Interviewer: The target is the protein component of ribonuclease P from Hyphomicrobiales, part of the enzyme that trims precursor tRNAs.

Its sequence is: MNKPKQILRLRKRAEFLALRNGEKRRGPLFLLEVRERTEEESQTAKIGEKPRAGFTVTKKNGNAVIRNRIRRRLREAVRCHAGRDMAPSTDYVIVAREQALTAPFSRLTEELSRRIKAKGERRGDGKRRTERPESGPVNGK

The starting binder is a 115-residue nanobody: QLQLVESGGGLVQAGGSMRLSCAASRNTYDYSMGWHRQAPGKQRELVAKIGYINPRYADSVKGRFTISRDNTKNTVYLQMNSLKVEDTAVYYCAAYDYRDDKTYWGQGTQVTVSS

Predicted starting complex, target first:
Amino acid sequence: MNKPKQILRLRKRAEFLALRNGEKRRGPLFLLEVRERTEEESQTAKIGEKPRAGFTVTKKNGNAVIRNRIRRRLREAVRCHAGRDMAPSTDYVIVAREQALTAPFSRLTEELSRRIKAKGERRGDGKRRTERPESGPVNGK
Amino acid sequence: QLQLVESGGGLVQAGGSMRLSCAASRNTYDYSMGWHRQAPGKQRELVAKIGYINPRYADSVKGRFTISRDNTKNTVYLQMNSLKVEDTAVYYCAAYDYRDDKTYWGQGTQVTVSS
């Protein structure tokens, strides 16, 4: 029995800026930025291990109408499809490319799922990341 | 239904090393994986966990134990070095699902550290 698939949203500028130091996964329709939160960040935001998603659509992608359409397509793709593949305690920012407007919706969801589930991206022990482990200061706070 | 099977336990001398493995019945990329242990007469306690890539450890095992996962093999490992008699316990693999707040447990594997 599975619970609702609601993916929390990144809303604050600081949350988006933290992703600048995260892993980047490039695709034809978007750039995906990925960053695991510290325990302290999750506790402060009171979100447990739920993933969060944010969407960046810059002015180079078109006027406000076009940009809002791209955002809606990306939100729907995450909400209904690709979001179920997100890792715990992890923030994702999807930076749109102009092709995100016109690509078939099924292709958009498939590409998002592929990049979210990136094969062999790490061994899960944190040793390949440049970011320091958060072992000491996050114990229960 | 996610199933977890631990292996690698046994008898080891103090100061020795041992590696535990936890095989999952499917990909656990979207689960927070962890190891817990329960010594006789004590409550089960968290030893190590890993959500995406950053591990967390109980203070009692920091610097001695390393959790890792290989998503291509659906397997989570616990490398235990510099073992102490106090590490003697049944070790359980756990998978936490943030979507429904459920934890799946393995059957456990015994680790015994002799002096």

Where on the target does it sit?

Designer: On a patch of strands, loops and helices that includes the target's acidic Glu23, Glu36, Glu39 and Glu49, and a loop around Ala87 and Pro88. The nanobody's second binding loop, CDR2, runs alongside Glu36, while CDR1 and CDR3 reach Glu49 and the Ala87 loop. Numbering is sequential along each chain and follows no antibody scheme. All structures and outcomes here come from computation, not experiment.

Interviewer: Can the K49L/Y52V variant out-bind the starting design?

Designer: No, it is predicted to fall far short. The binder's Lys49 originally forms a salt bridge with the target's Glu49. Its CDR2 neighbour Tyr52 hydrogen-bonds to the target's Glu23 and Arg25 and rests against Val34, Glu36, Ala87 and Thr90. Leucine and valine side chains cannot make those polar bonds, which may explain the loss, but the variant has no reliable pose to inspect.

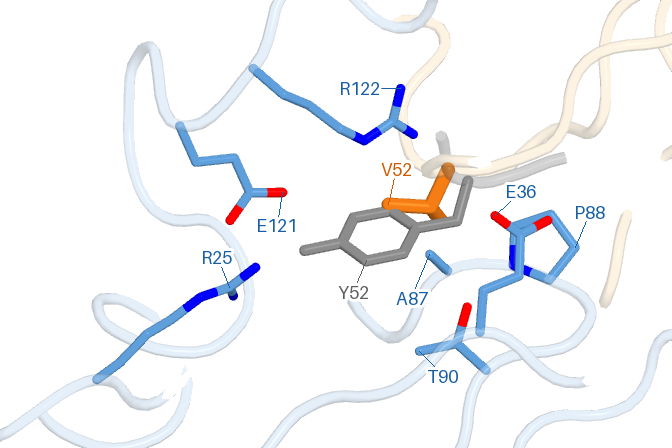
Y52V laid onto the earlier pose, with the old side chain gray, the new one orange, and target residues including Arg25, Glu36 and Thr90 blue. These views use one predicted model apiece and draw its polar contacts as dashes; a bond that most other predictions lack is treated as absent in the text.

Interviewer: What's the likely effect of S32R/N54K?

Designer: Likely a large loss in binding, with no convincing placement on the target. The binder's Ser32, in CDR1, hydrogen-bonds to the target's Glu49, and Asn54, in CDR2, to the target's Glu36. Positive charges near glutamates sound attractive, but arginine may be too long for the space serine occupies.

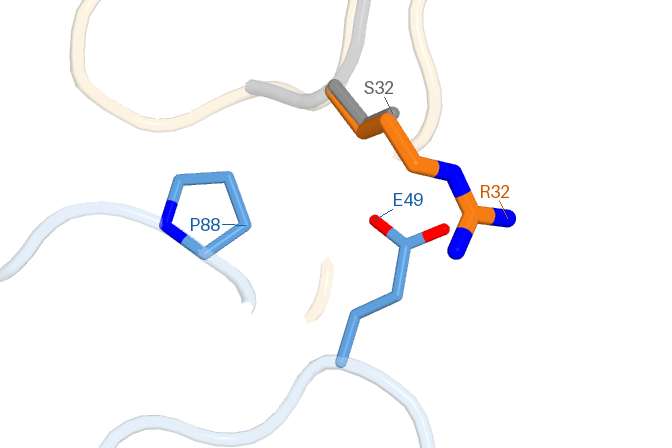
S32R laid onto the earlier pose, near the target's Glu49 and Pro88.

Interviewer: Rate Y52V/N54R: helps, hurts, or neutral?

Designer: It helps predicted binding, and both edits carry forward. The pose shifts, and the binder's Val52 gives up tyrosine's side-chain hydrogen bonds while keeping its backbone bond and packing with the target's Glu36. The binder's Arg54 bonds to the backbone of Glu36 and lies against the target's Thr38, despite the like charge of nearby Arg35. Its longer reach may supply the gain, though neither edit is tested alone. Evidently Tyr52 is replaceable, which casts suspicion on K49L in the first variant.

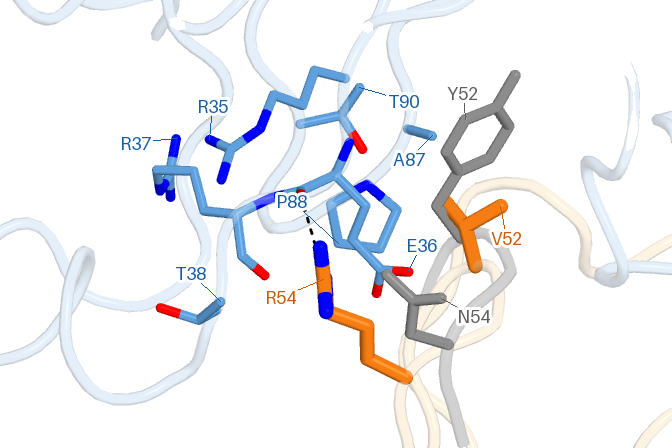
Y52V/N54R with the target's Arg35, Glu36, Arg37 and Thr38.

Interviewer: What is the net effect of adding Y98R/Y104M to the best design so far?

Designer: A large net loss in predicted binding. Both positions are in CDR3. Tyr104 has no lasting target contact, but Tyr98 nestles against the target's Glu49, Lys50, Pro51 and Pro88 and hydrogen-bonds to the backbone of Met86. Aromatic rings pack well against prolines, so losing that ring is the likelier cause, although the variant's position is too uncertain to confirm it.

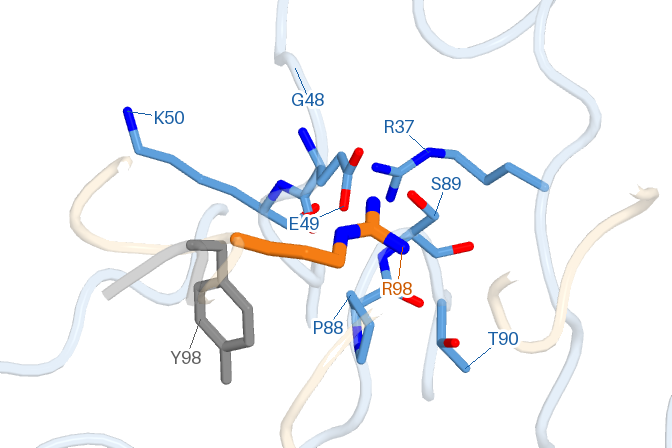
Y98R laid onto the earlier pose, among the target's Glu49, Lys50 and Pro88.

Interviewer: Should D30G/Y31S/V52A bind worse than the best design so far?

Designer: No, it should bind about the same, and it is not kept. The binder's Asp30 and Tyr31, in CDR1, only graze the target's Pro88 loop, as do their replacements. The binder's Ala52 loses valine's packing but retains the backbone bond to the target's Glu36. As the pose shifts, the binder's Tyr29 also loses a bond it had acquired to the backbone of the target's Asp85. The replaced side chains seem to contribute little here.

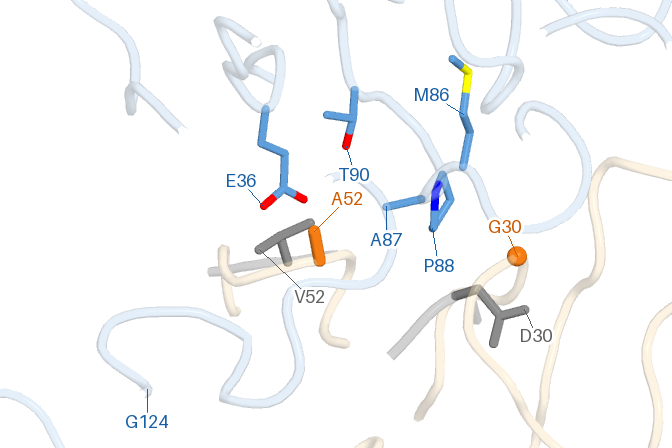
V52A and D30G with the target's Glu36, Met86, Ala87 and Pro88.

Interviewer: Can S32W/G51H/Y98W out-bind the best design so far?

Designer: No, it falls far short in the predictions and finds no dependable pose. All three binder side chains grow. Ser32's hydroxyl for the target's Glu49 disappears, as does Tyr98's for the target's Met86, and histidine replaces a CDR2 glycine that just brushes the target's Glu36. Crowding is plausible, but I cannot assign it to one edit.

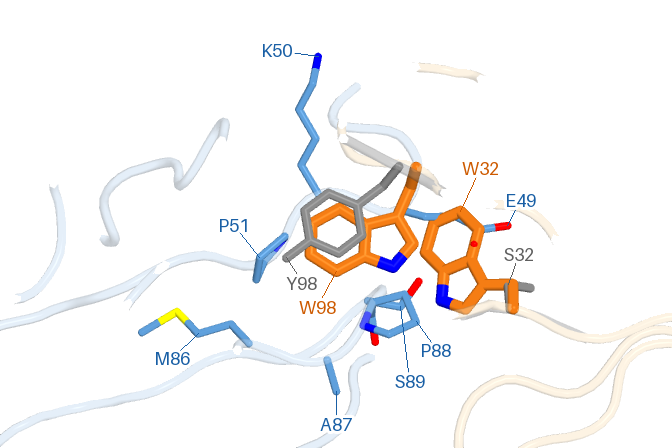
Y98W and S32W laid onto the earlier pose, beside the target's Glu49, Pro51, Met86 and Pro88.

Interviewer: What's the likely effect of D30M/G51T/V52R?

Designer: Likely a gain in binding, making this the best design so far. Where glycine offered little, the binder's Thr51 hydrogen-bonds to the target's Glu36 and packs against Ser89. The binder's Arg52 keeps the backbone bond to Glu36, leans on the target's Ala87 and forms a salt bridge with Glu23, though it comes close to the positive Arg25.

The pose adjusts, bringing the binder's Ile53 against Glu36 and its Arg54 against the target's Arg37, while its Tyr29 loses the bond to the target's Asp85 backbone. The binder's Met30 makes only glancing contact, so I suspect the CDR2 edits matter most.

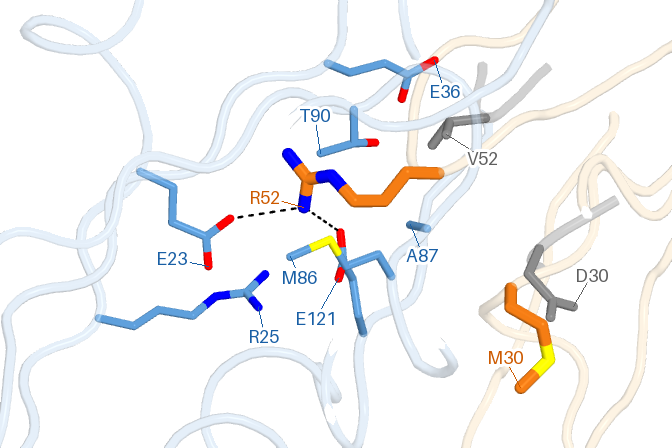
V52R and D30M with the target's Glu23, Arg25, Glu36 and Ala87.

Interviewer: How would you rate M30D/K102E: helps, hurts, or neutral?

Designer: Neutral for predicted binding, so neither edit stays. Binder position 30 skims the target's Pro88 loop with either residue, and position 102, in CDR3, makes no persistent contact with either charge. A shift in pose restores the bond from the binder's Tyr29 to the target's Asp85 backbone but lifts the binder's Arg52 off the target's Ala87. Those changes may offset each other.

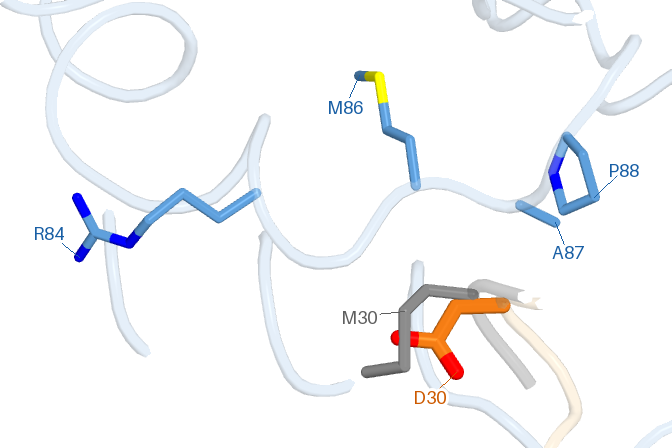
M30D beside the target's Arg84, Met86, Ala87 and Pro88.

Interviewer: What is the net effect of S32Y/I53V/P55E?

Designer: A large net loss in computed binding, without a trustworthy pose. The binder again gives up Ser32, which bonds to the target's Glu49. In CDR2, valine shortens Ile53, which rests against the target's Glu36 and Arg123. The binder's Pro55 has no steady contact, but proline restricts the backbone and could help shape the loop. Any of these might contribute.

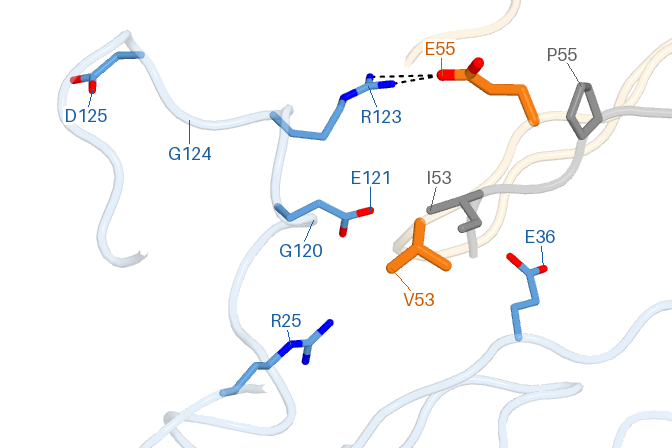
I53V and P55E with the target's Arg25, Glu36, Glu121 and Arg123.

Interviewer: Should Y29K/P55N bind worse than the best design so far?

Designer: Yes, it is expected to bind far worse, and its placement is unresolved. At this stage the binder's Tyr29, in CDR1, hydrogen-bonds to the target's Asp85 and lies against Asp85 and Lys117. A lysine there might be repelled by Lys117, or removing the binder's Pro55 might loosen CDR2.

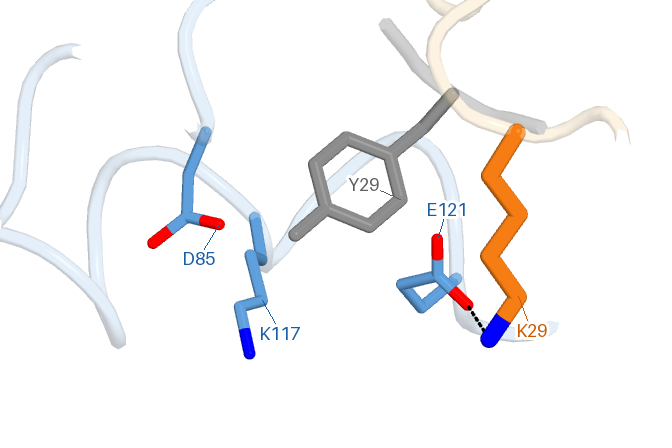
Y29K near the target's Asp85, Lys117 and Glu121.

Interviewer: Can M30E/P55V/Y98D out-bind the best design so far?

Designer: No, it is predicted to fall far short, with no clear way of docking. Aspartate at binder position 98 removes the ring and would put a negative charge near the target's Glu49, a plausible double penalty. Binder position 30 already tolerates an acid, making it a weaker suspect, but Pro55 is also replaced again.

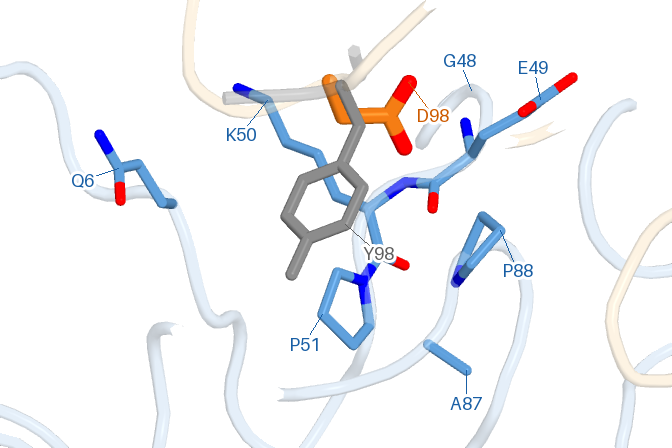
Y98D laid onto the earlier pose, among the target's Glu49, Lys50, Pro51 and Pro88.

Interviewer: What's the likely effect of R52T/I53T/R54N?

Designer: Likely no real change in binding, so the best design so far stands. The salt bridge to the target's Glu23 goes, and in the shifted pose the binder's Thr51 leaves the target's Ser89. In exchange, the binder's Thr52 hydrogen-bonds to the target's Pro88 backbone, and its Thr53 to the target's Glu36. The binder's Asn54 retains a bond to the target's Arg37 backbone. All three edited positions still hold Glu36 through their own backbones, which may be why this stretch accepts such different side chains.

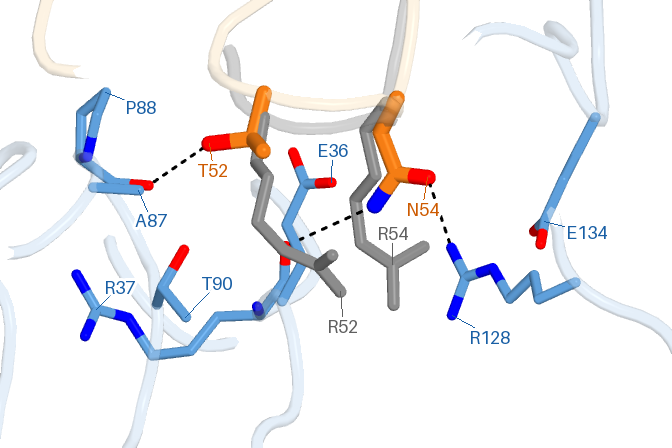
R52T and R54N, with the old binder laid onto the new pose, near the target's Glu36, Arg37 and Pro88.

Interviewer: Rate Y31M/S32G/R52T: helps, hurts, or neutral?

Designer: It hurts predicted binding badly, leaving no credible pose. The binder's Tyr31 hardly meets the target's Pro88, and R52T, despite removing the salt bridge to the target's Glu23, has just appeared in a neutral variant. That points toward S32G. Glycine cannot crowd anything, so I infer that serine's hydrogen bond to the target's Glu49 matters beyond its small size.

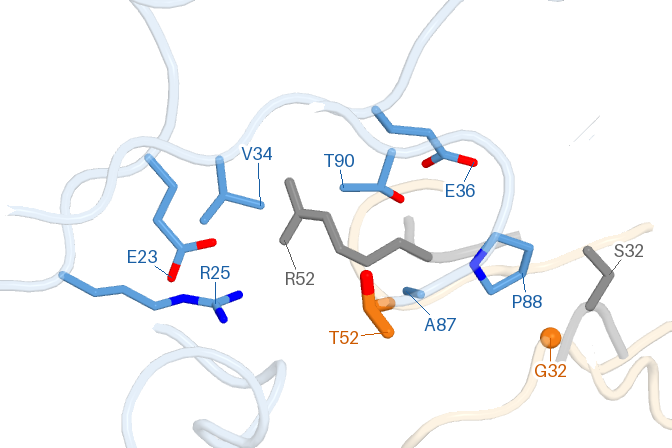
R52T and S32G with the target's Glu23, Arg25, Glu36 and Pro88.

Interviewer: What is the net effect of Y29D/Y98F?

Designer: A net loss in modelled binding, though a less severe one. The pose shifts, and the binder's Phe98 keeps the ring's packing but lacks the hydroxyl that bonds to the target's Met86 backbone. The binder's Asp29 loses tyrosine's hold on the target's Asp85 and Lys117, and only brushes Ala87, Pro88 and Lys119. The missing hydroxyl, the new acid or both could be responsible.

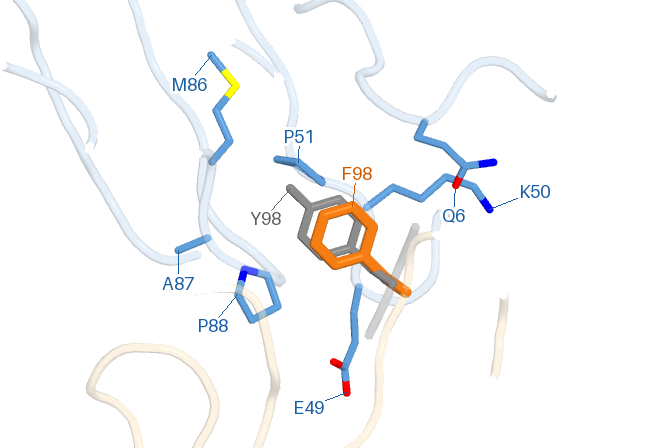
Y98F with the target's Glu49, Pro51, Met86 and Pro88.

Interviewer: Should Y29A/M30T bind worse than the best design so far?

Designer: No, it should bind better, and both edits are kept. The binder's Ala29 also surrenders the contacts with the target's Asp85 and Lys117, merely grazing Ala87 and Pro88. But the pose shifts, and the binder's Thr30 settles against Asp85, whereas methionine made only faint contacts. Smaller, uncharged side chains may let CDR1 sit more comfortably, although the contacts alone do not fully explain the gain.

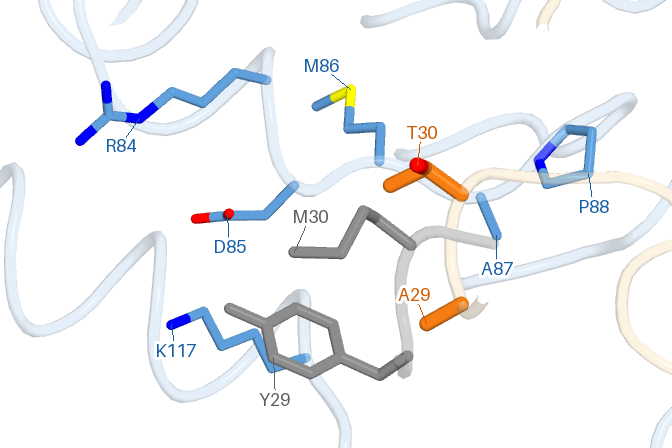
Y29A/M30T with the target's Asp85, Ala87, Pro88 and Lys117.

Interviewer: Which design is best overall?

Designer: That one, which is predicted to bind far better than the start and has a confidently modelled interface. Relative to the start, it carries Y29A/D30T/G51T/Y52R/N54R.

Its sequence is: QLQLVESGGGLVQAGGSMRLSCAASRNTATYSMGWHRQAPGKQRELVAKITRIRPRYADSVKGRFTISRDNTKNTVYLQMNSLKVEDTAVYYCAAYDYRDDKTYWGQGTQVTVSS

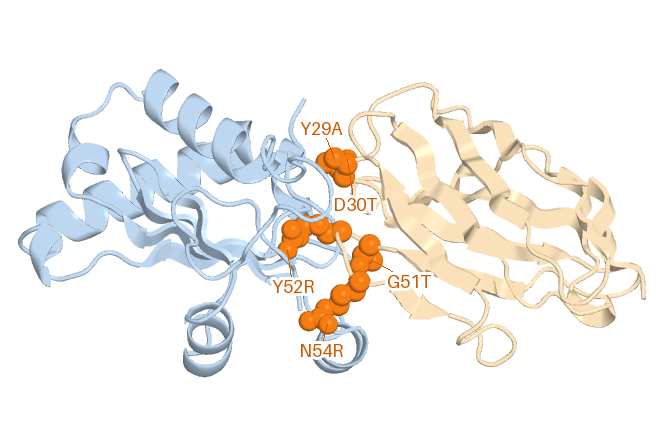
The whole final complex, with the target pale blue, the binder pale orange and the side chains that differ from the start as orange spheres.

Interviewer: So what does this target want from a binder?

Designer: The predictions favor partners for its glutamates. The backbone of binder positions 52 to 54 holds the target's Glu36, helped by a small hydroxyl side chain at 51. In the final design, the binder's Arg52 bridges to the target's Glu23 and Glu121, and its Arg54 lies along the target's Glu36 to Thr38, though shorter polar residues across 52 to 54 can do about as well. Further salt bridges, untested by edits, join the binder's Arg56 and framework Asp70 to the target's Glu39 and Arg122, respectively.

Around the target's Glu49, they favor keeping the binder's small, polar Ser32, positive Lys49 and aromatic Tyr98, whose hydroxyl also reaches the target's Met86 backbone. At binder positions 29 and 30, the preferred pair is alanine and threonine.

They argue against a charge at binder position 29 and against replacing Ser32, Lys49, Pro55 or Tyr98. Every variant with such a change is predicted to bind worse, although each carries other edits too, so the blame on any single position remains an inference.